Mutations at the interface of an antibody Fv with a bacterial acylphosphatase

The target was a bacterial acylphosphatase: MTVERKRAQIRIAGKVQGVFFRASAREQARARNLGGWVRNNPDGTVEAVLEGPADDVEEVVEWAHHGPKAAQVDDIDVQWMDPKGDVQTFEVRR

The starting Fv, numbered sequentially along each chain, was: VH: QVQLQQSGAELMKPGASVKISCKATGYTDDDNYMEWVKQRPGHGLEWIGEINMYNGGANYNEKFKGKATFTADTSSNTAYMQLSSLTSEDSAVYYCARLEFNRPPYPGYWGQGTSVTVSS VL: DIKMTQSPSSMYASLGERVTITCKASQDADFLVSWFQQKPGKSPKTLIYRTSKLADGVPSRFSGSGSGQDYSLTISSLEYEDMGIYYCLQRKVKKKTFGSGTKLEIK

Backbone model:
């Protein structure tokens, strides 16, 4: 049985730093055993890469439209791409 | 289950303001946004914007900036939308909704609608 | 902004017929398309989310498909209770936009 896999790169703008966005994204991704990473960018955005089974990646991407309770998401950019297989675990960067 | 109960129909004069309420019950802590949608006969559905019920932050469709203002009362789990400077173009049914993204129970939830009629 | 061009605007179909309604997005919607049914005098009801996922309680005769800019809703065998107006919605960007709607009537 072959499960479709996807990779997403997302950039999230708004009141998204200092609101536990990275920790919450890690929690969401690790609950689904996704690979990838999340980081705060200097421009105030949060950026993440997610890779794994397509439904699981899609669920975390949809969660990111609103984020954790304290966040205010003003905009989200989602880029879908083929899996690269270069991320095995999910880590907070920087 | 999530249930959204809206305030009743409004008959309004041009130039007035109206405030519509939407009370949510059965709410989860994972998603605090409430969305607003306009429906005029012959014009379908139009997204007005959303409010974060936790912190009061709002995102507006640019078309409705200056027309619609969102507020929320977290203690009563109630969202509000005020429409200002009413014209006949504002006559519509207005819905609050939780346009669910990814969490059971799905489907997303809609209020019953509030009819606003602006007399000529 | 992403515009959703929905077609047809209205249609007549017979009981048991296969019905397909389409939406074309002006940009990639990246599977973040939902479908709603609105019966007369009622609020919209979600049928499909994330292109192809059936919402709880929705009959299995409803299905969704698509990718990129092209999305469709299919009713495999039309029933009387399926009459109403159907809308697509993109949720890829924060400014959500609906298709213009498709009125489905049984002849």
């Amino acid at each position: 049985m072959t499960v479709e896999r996807k990779r997403a790169q997302i950039r999230i703008a708004g009141k998204v730093q200092g609101v536990f966005f990275r920790a919450s994204a890690r929690e969401q991704a690790r609950a689904r055993n996704l690979g990838g990473w999340v980081r705060n960018n200097p421009d105030g955005t949060v950026e993440a890469v997610l890779e794994g089974p397509a439904d699981d990646v899609e669920e975390v991407v949809e969660w990111a439209h609103h984020g954790p309770k304290a966040a205010q998401v003003d905009d989200i950019d989602v880029q879908w791409m083929d899996p690269k297989g270069d991320v095995q675990t999910f880590e907070v960067r920087r | 289950q999530v249930q959204l109960q809206q305030s009743g129909a409004e008959l309004m004069k041009p130039g007035a303001s109206v405030k519509i309420s939407c009370k949510a019950t059965g709410y989860t802590d994972d998603d605090n946004y409430m969305e607003w949608v306009k429906q005029r006969p012959g014009h379908g559905l139009e997204w007005i914007g959303e409010i974060n019920m936790y912190n009061g932050g709002a995102n507006y469709n640019e078309k409705f900036k200056g027309k619609a203002t969102f507020t929320a009362d977290t203690s009563s789990n109630t969202a509000y939308m005020q429409l200002s400077s009413l014209t006949s173009e504002d006559s519509a049914v207005y819905y609050c909704a939780r346009l669910e993204f990814n969490r059971p129970p799905y489907p997303g939830y809609w209020g019953q609608g509030t009819s606003v009629t602006v007399s000529s | 902004d992403i515009k959703m061009t929905q077609s047809p605007s209205s249609m007549y179909a017979s009981l048991g017929e296969r019905v397909t309604i389409t939406c074309k997005a002006s940009q990639d919607a990246d599977f973040l398309v939902s479908w709603f049914q609105q019966k007369p005098g009622k609020s919209p009801k979600t049928l499909i989310y994330r292109t192809s996922k059936l919402a709880d309680g929705v009959p299995s005769r409803f299905s969704g498909s698509g990718s990129g800019q092209d999305y469709s809703l299919t009713i495999s065998s039309l029933e009387y209770e399926d009459m109403g107006i159907y809308y697509c919605l993109q949720r890829k960007v924060k400014k959500k936009t609906f298709g213009s709607g498709t009125k489905l009537e049984i002849k």

All structures and binding outcomes described here were computed, and none was measured.

The first mutant combined VL Phe31 to Val and VL Leu32 to Trp, and was strongly favored by the calculation. In CDR-L1, Leu32 had met only the target's Glu62, whereas Trp covered Val61, Glu62 and His65 along a helix. Val31 stayed against the target's Glu58 but no longer reached its Trp80. Elsewhere, VH Glu100 gained contact with the target's His66, while VH Asn59 and VL Arg91 lost hydrogen bonds. The broad indole plausibly suited the helix surface, although neither mutation was tested alone. This mutant became the running best.

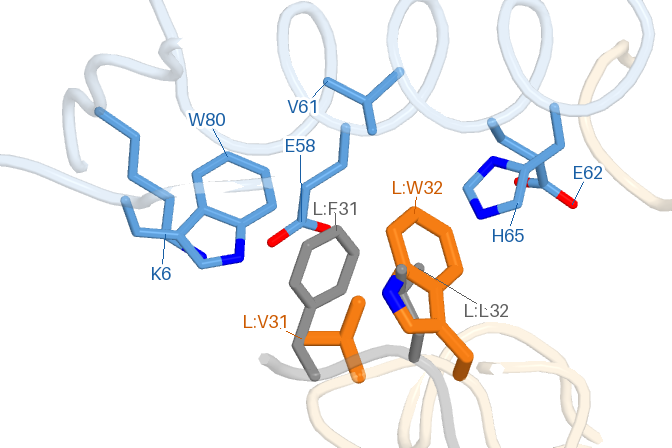
VL Leu32 to Trp and Phe31 to Val near the target's Glu58, Val61, Glu62, His65 and Trp80, with old side chains gray, new ones orange and target residues blue. Only one of the repeated predictions is pictured each time, with dashes for its possible hydrogen bonds; the text counts only contacts that most of the models share.

VH Tyr33 to Asp with VL Asp30 to Tyr was predicted to diminish binding sharply. Tyr33, in CDR-H1, had rested against the target's His66, and Asp30 had hydrogen-bonded to its Trp80. The mutant could not be placed reliably on the target, and either lost interaction might have been responsible.

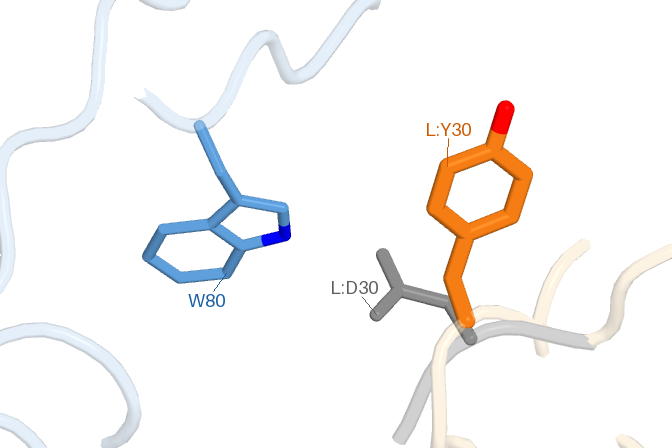
VL Asp30 to Tyr beside the target's Trp80, overlaid on the earlier pose.

VH Pro105 to Ile left predicted binding essentially unchanged. Neither side chain made lasting contact with the target from this CDR-H3 position, and the running best was retained.

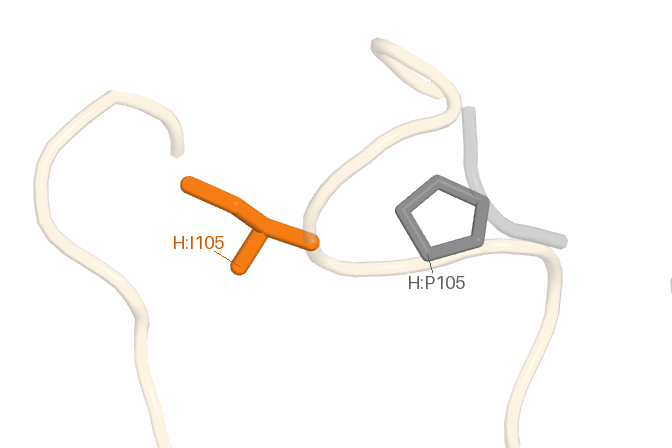
VH Pro105 to Ile, with the old binder overlaid on the new pose and no target residue close enough to draw.

The calculation was similarly indifferent to VH Phe101 to Ile, which was not kept. Phe101 had hydrogen-bonded through its backbone to the target's Glu62, which Ile only grazed. The aromatic ring therefore seemed dispensable.

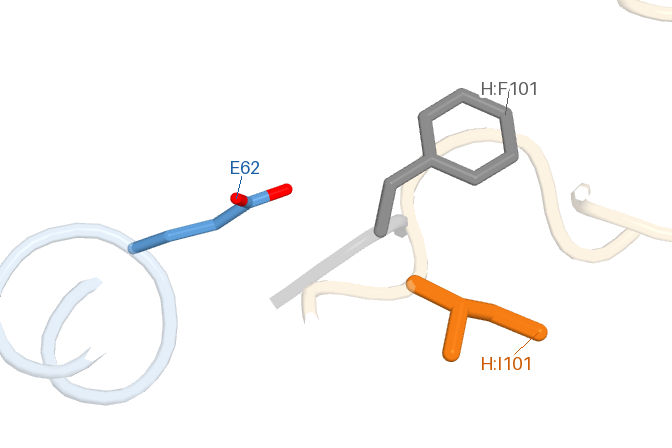
VH Phe101 to Ile beside the target's Glu62.

VH Asn32 to Lys was strongly disfavored by the calculation. Asn32 had lain against the target's Lys69 and hydrogen-bonded to its backbone, while the mutant had no dependable bound model. A long, positive side chain probably fitted poorly where a short amide had met the loop, particularly beside another lysine.

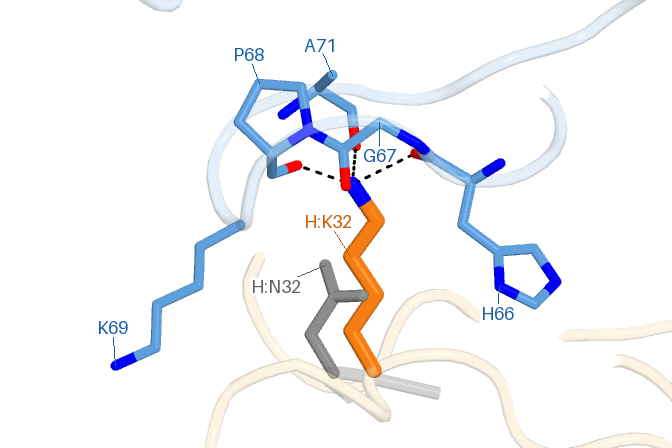
VH Asn32 to Lys near the target's His66, Pro68, Lys69 and Ala71.

A large loss of binding was also predicted for VH Asn52 to Asp. From CDR-H2, Asn52 had hydrogen-bonded to the backbone of the target's Lys69 and Ala71; with Asp, the pose became uncertain. Asp is nearly the same shape but lacks the amide NH2, so it may have failed as a partner for backbone carbonyls.

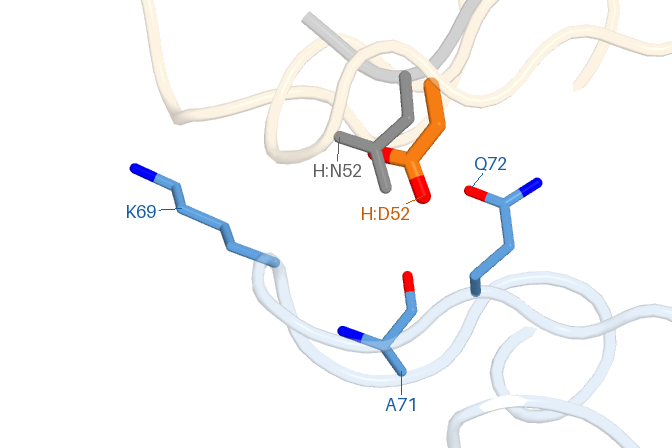
VH Asn52 to Asp near the target's Lys69, Ala71 and Gln72, overlaid on the earlier pose.

Pairing VH Asn59 to Gly with VL Arg50 to Lys was heavily disfavored, and no convincing complex emerged. Asn59 had only skirted the target's Gln72. Arg50, in CDR-L2, had formed salt bridges with the target's Glu58, Glu59 and Glu62 and a hydrogen bond to the backbone of its Asp55. Lys keeps the charge but cannot spread hydrogen bonds as widely as a guanidinium group, making it the likelier, though unproven, cause.

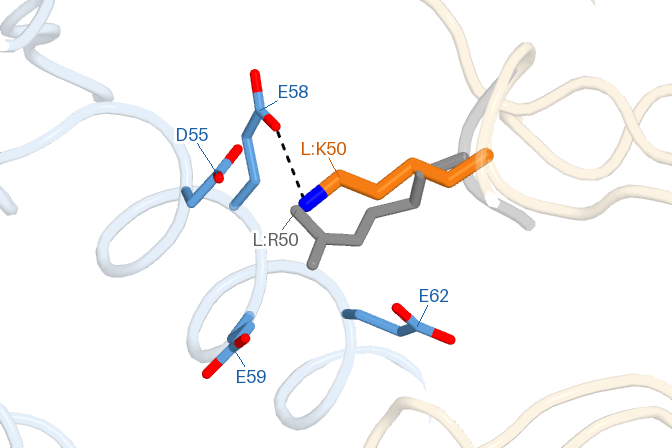
VL Arg50 to Lys among the target's Asp55, Glu58, Glu59 and Glu62.

VH Tyr33 to Asn together with VH Phe101 to Leu was predicted to diminish binding greatly. Without a reliable pose, neither the earlier contact with the target's His66 nor the backbone bond to its Glu62 could be followed. Since position 101 had accepted Ile, suspicion fell mainly on the loss of the tyrosine ring.

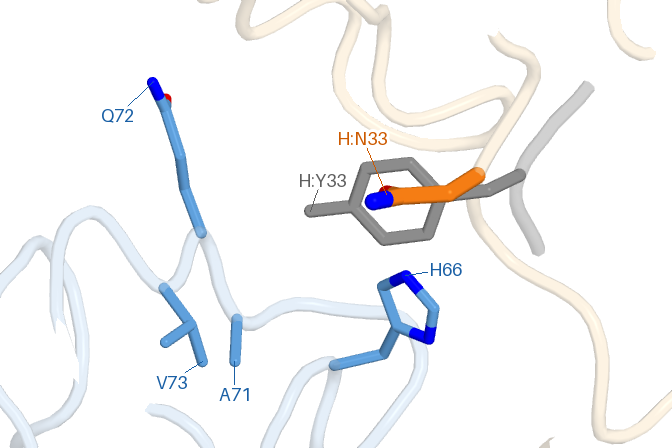
VH Tyr33 to Asn near the target's His66, Ala71, Gln72 and Val73.

The calculation strongly disfavored VH Tyr33 to Trp combined with VH Asn55 to Asp, again leaving the placement unresolved. Trp preserved an aromatic ring but may have been too bulky beside the target's His66. Alternatively, Asp55 in VH may have brought an unsuitable charge near target residues Lys69 to Gln72, which Asn had lightly brushed.

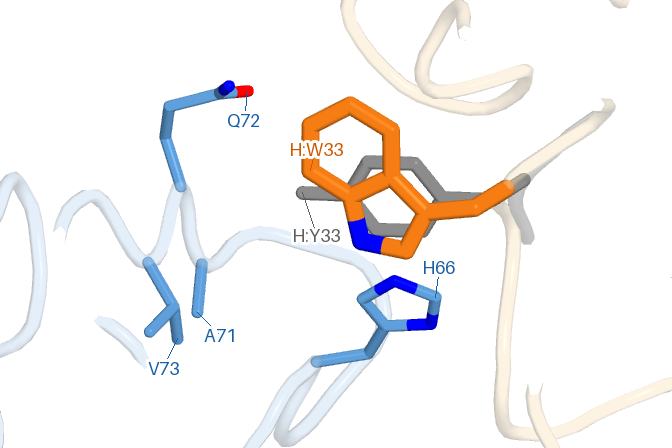
VH Tyr33 to Trp near the target's His66, Ala71, Gln72 and Val73, overlaid on the earlier pose.

VH Asn55 to Ser made little difference to predicted binding. Ser replaced those glancing contacts with a hydrogen bond to the target's Gln72, but a bond at the rim may gain little over one to water. The mutation was not carried forward.

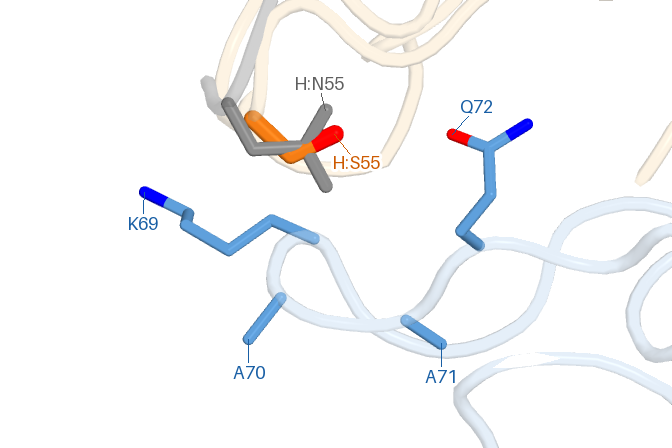
VH Asn55 to Ser beside the target's Lys69, Ala70, Ala71 and Gln72.

For VH Gly57 to Ala with VL Asp30 to His, the calculation predicted much weaker binding and gave no trustworthy pose. Gly57 had scarcely reached the target's Gln72, whereas Asp30 had lain against its Trp80 and hydrogen-bonded to it. His may have been a poorer partner for the indole than a small carboxylate, but the two effects were not separated.

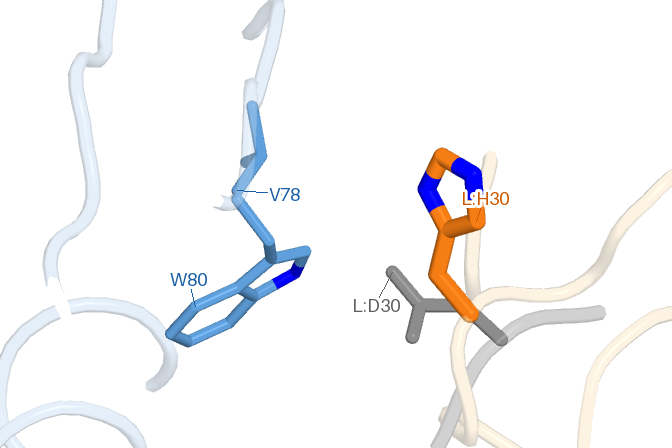
VL Asp30 to His near the target's Val78 and Trp80.

VH Arg103 to Tyr and VL Lys53 to Asn were together strongly disfavored, with no settled binding mode. Arg103 had only a marginal contact with the target's Gln28, while Lys53 had formed a salt bridge with its Asp55. Both mutations removed positive charge, which could have mattered against this acidic surface.

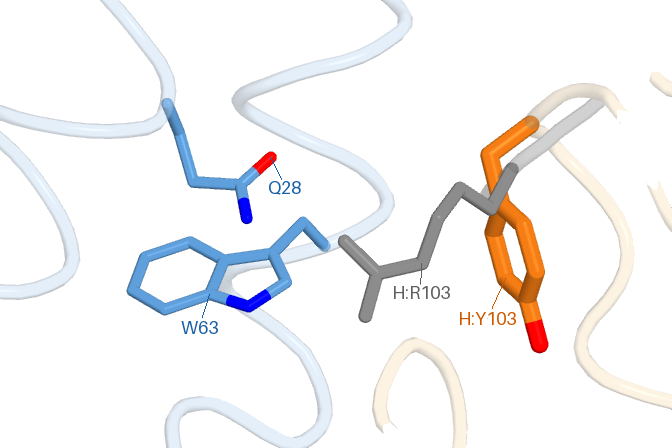
VH Arg103 to Tyr near the target's Gln28 and Trp63, overlaid on the earlier pose.

Combining VH Asn32 to Lys with VL Lys53 to Tyr was predicted to diminish binding severely. The original residues had held the target's Lys69 and Asp55, respectively, and the mutant could not be positioned with confidence. Because Lys32 alone had done the same, this revealed little about VL position 53.

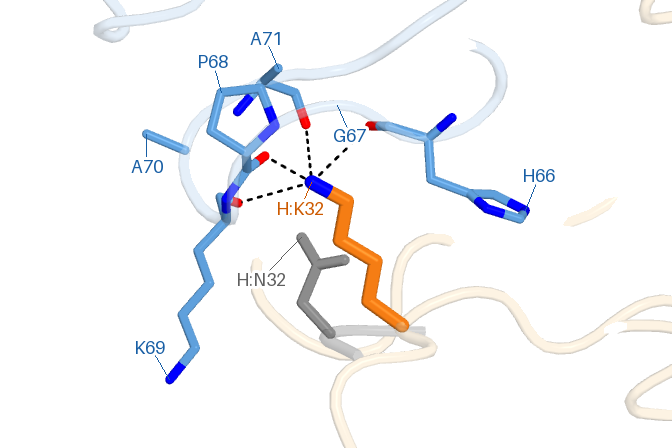
VH Asn32 to Lys beside the target's His66 to Ala71.

VL Arg91 to Lys was predicted to boost binding and became the running best. This CDR-L3 residue kept its salt bridge with the target's Glu62, and VH Tyr106 newly settled against the target's Glu59. The slimmer Lys may have allowed the neighboring loops to sit more closely while preserving the charge pair.

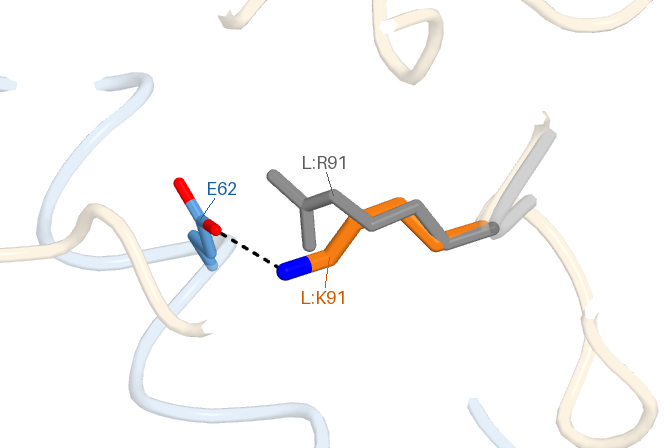
VL Arg91 to Lys beside the target's Glu62.

VH Gly57 to Leu with VH Pro107 to Ile was favored by the calculation, and both were carried forward. Leu lay against the target's Gln72, which Gly had hardly reached, although VL Lys94 lost its hydrogen bond to the backbone of the target's His65. Position 107 made no persistent contact before or after. The added surface at position 57 offered the simpler explanation, but an indirect effect on CDR-H3 remained possible. The room for Leu also suggested that VL His30, more than VH Ala57, had caused the earlier loss.

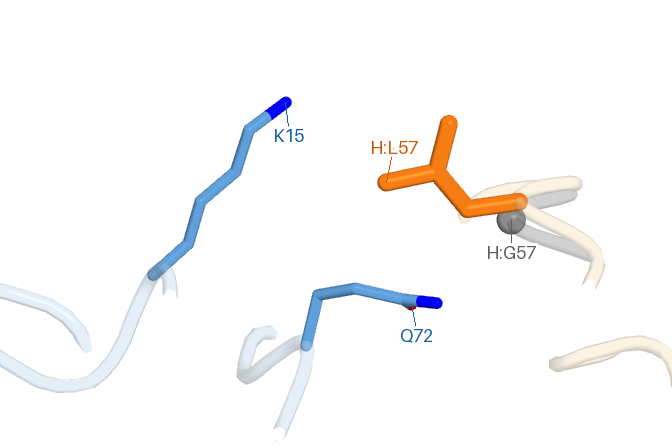
VH Gly57 to Leu near the target's Lys15 and Gln72.

VH Arg103 to Pro was strongly disfavored. Both residues only grazed the target's Arg32 and Glu59, so direct contacts did not explain the result. VH Asn52 gained a hydrogen bond to the target's Gln72 but lost that to its Lys69 backbone, and the bonds from VH Glu50 to target His66 and from VH Phe101 to target Glu62 disappeared. Pro may have reshaped CDR-H3, or the positive charge, also absent from the Tyr mutant, may have mattered.

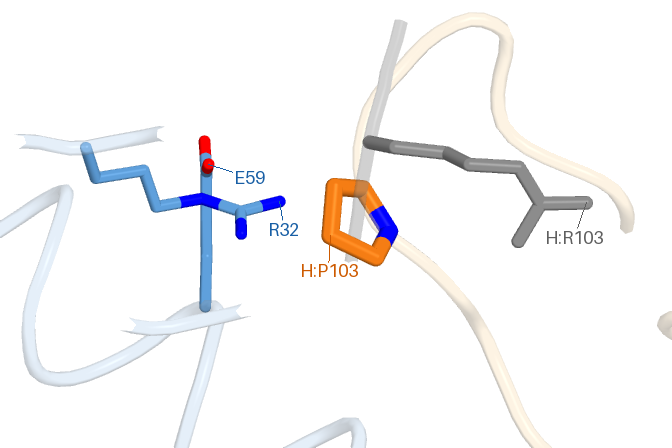
VH Arg103 to Pro near the target's Arg32 and Glu59.

The best design overall carried Val31, Trp32 and Lys91 in VL and Leu57 and Ile107 in VH. It had a confidently modeled interface and was predicted to bind far better than the starting Fv.

Its sequence was: VH: QVQLQQSGAELMKPGASVKISCKATGYTDDDNYMEWVKQRPGHGLEWIGEINMYNGLANYNEKFKGKATFTADTSSNTAYMQLSSLTSEDSAVYYCARLEFNRPPYIGYWGQGTSVTVSS VL: DIKMTQSPSSMYASLGERVTITCKASQDADVWVSWFQQKPGKSPKTLIYRTSKLADGVPSRFSGSGSGQDYSLTISSLEYEDMGIYYCLQKKVKKKTFGSGTKLEIK

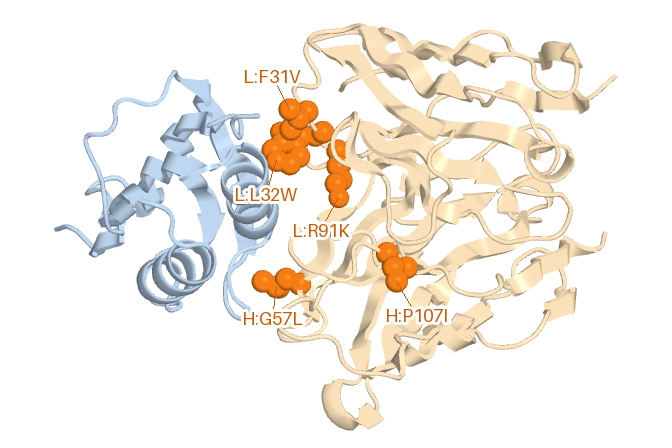
The final complex, with the target pale blue, the binder pale orange and side chains differing from the start as orange spheres.

Taken together, the predictions favored positive side chains facing the target's acidic helix: VL Arg50 at Glu58 and Glu62, VL Lys53 at Asp55 and Glu58, and a Lys in preference to Arg at VL position 91, facing Glu62. The favored designs covered the same helix with aromatic rings, placing VL Trp32 over Val61, Glu62 and His65, and VH Tyr33 against His66. Along the target's Lys69 to Ala71 loop, the calculation preferred neutral amides at VH Asn32 and Asn52. At the edges, it favored designs with VH Leu57 against the target's Gln72 and a small hydrogen-bond acceptor, VL Asp30, at its Trp80.

The clearest mutations to avoid were Lys at VH position 32, Asp at VH 52 and Pro at VH 103, each strongly disfavored on its own. Replacing VH Tyr33 or VL Asp30, Arg50 or Lys53 was also disfavored, though only ever in double mutants. Ser at VH 55 and Ile at VH 101 or 105 were tolerated without predicted benefit.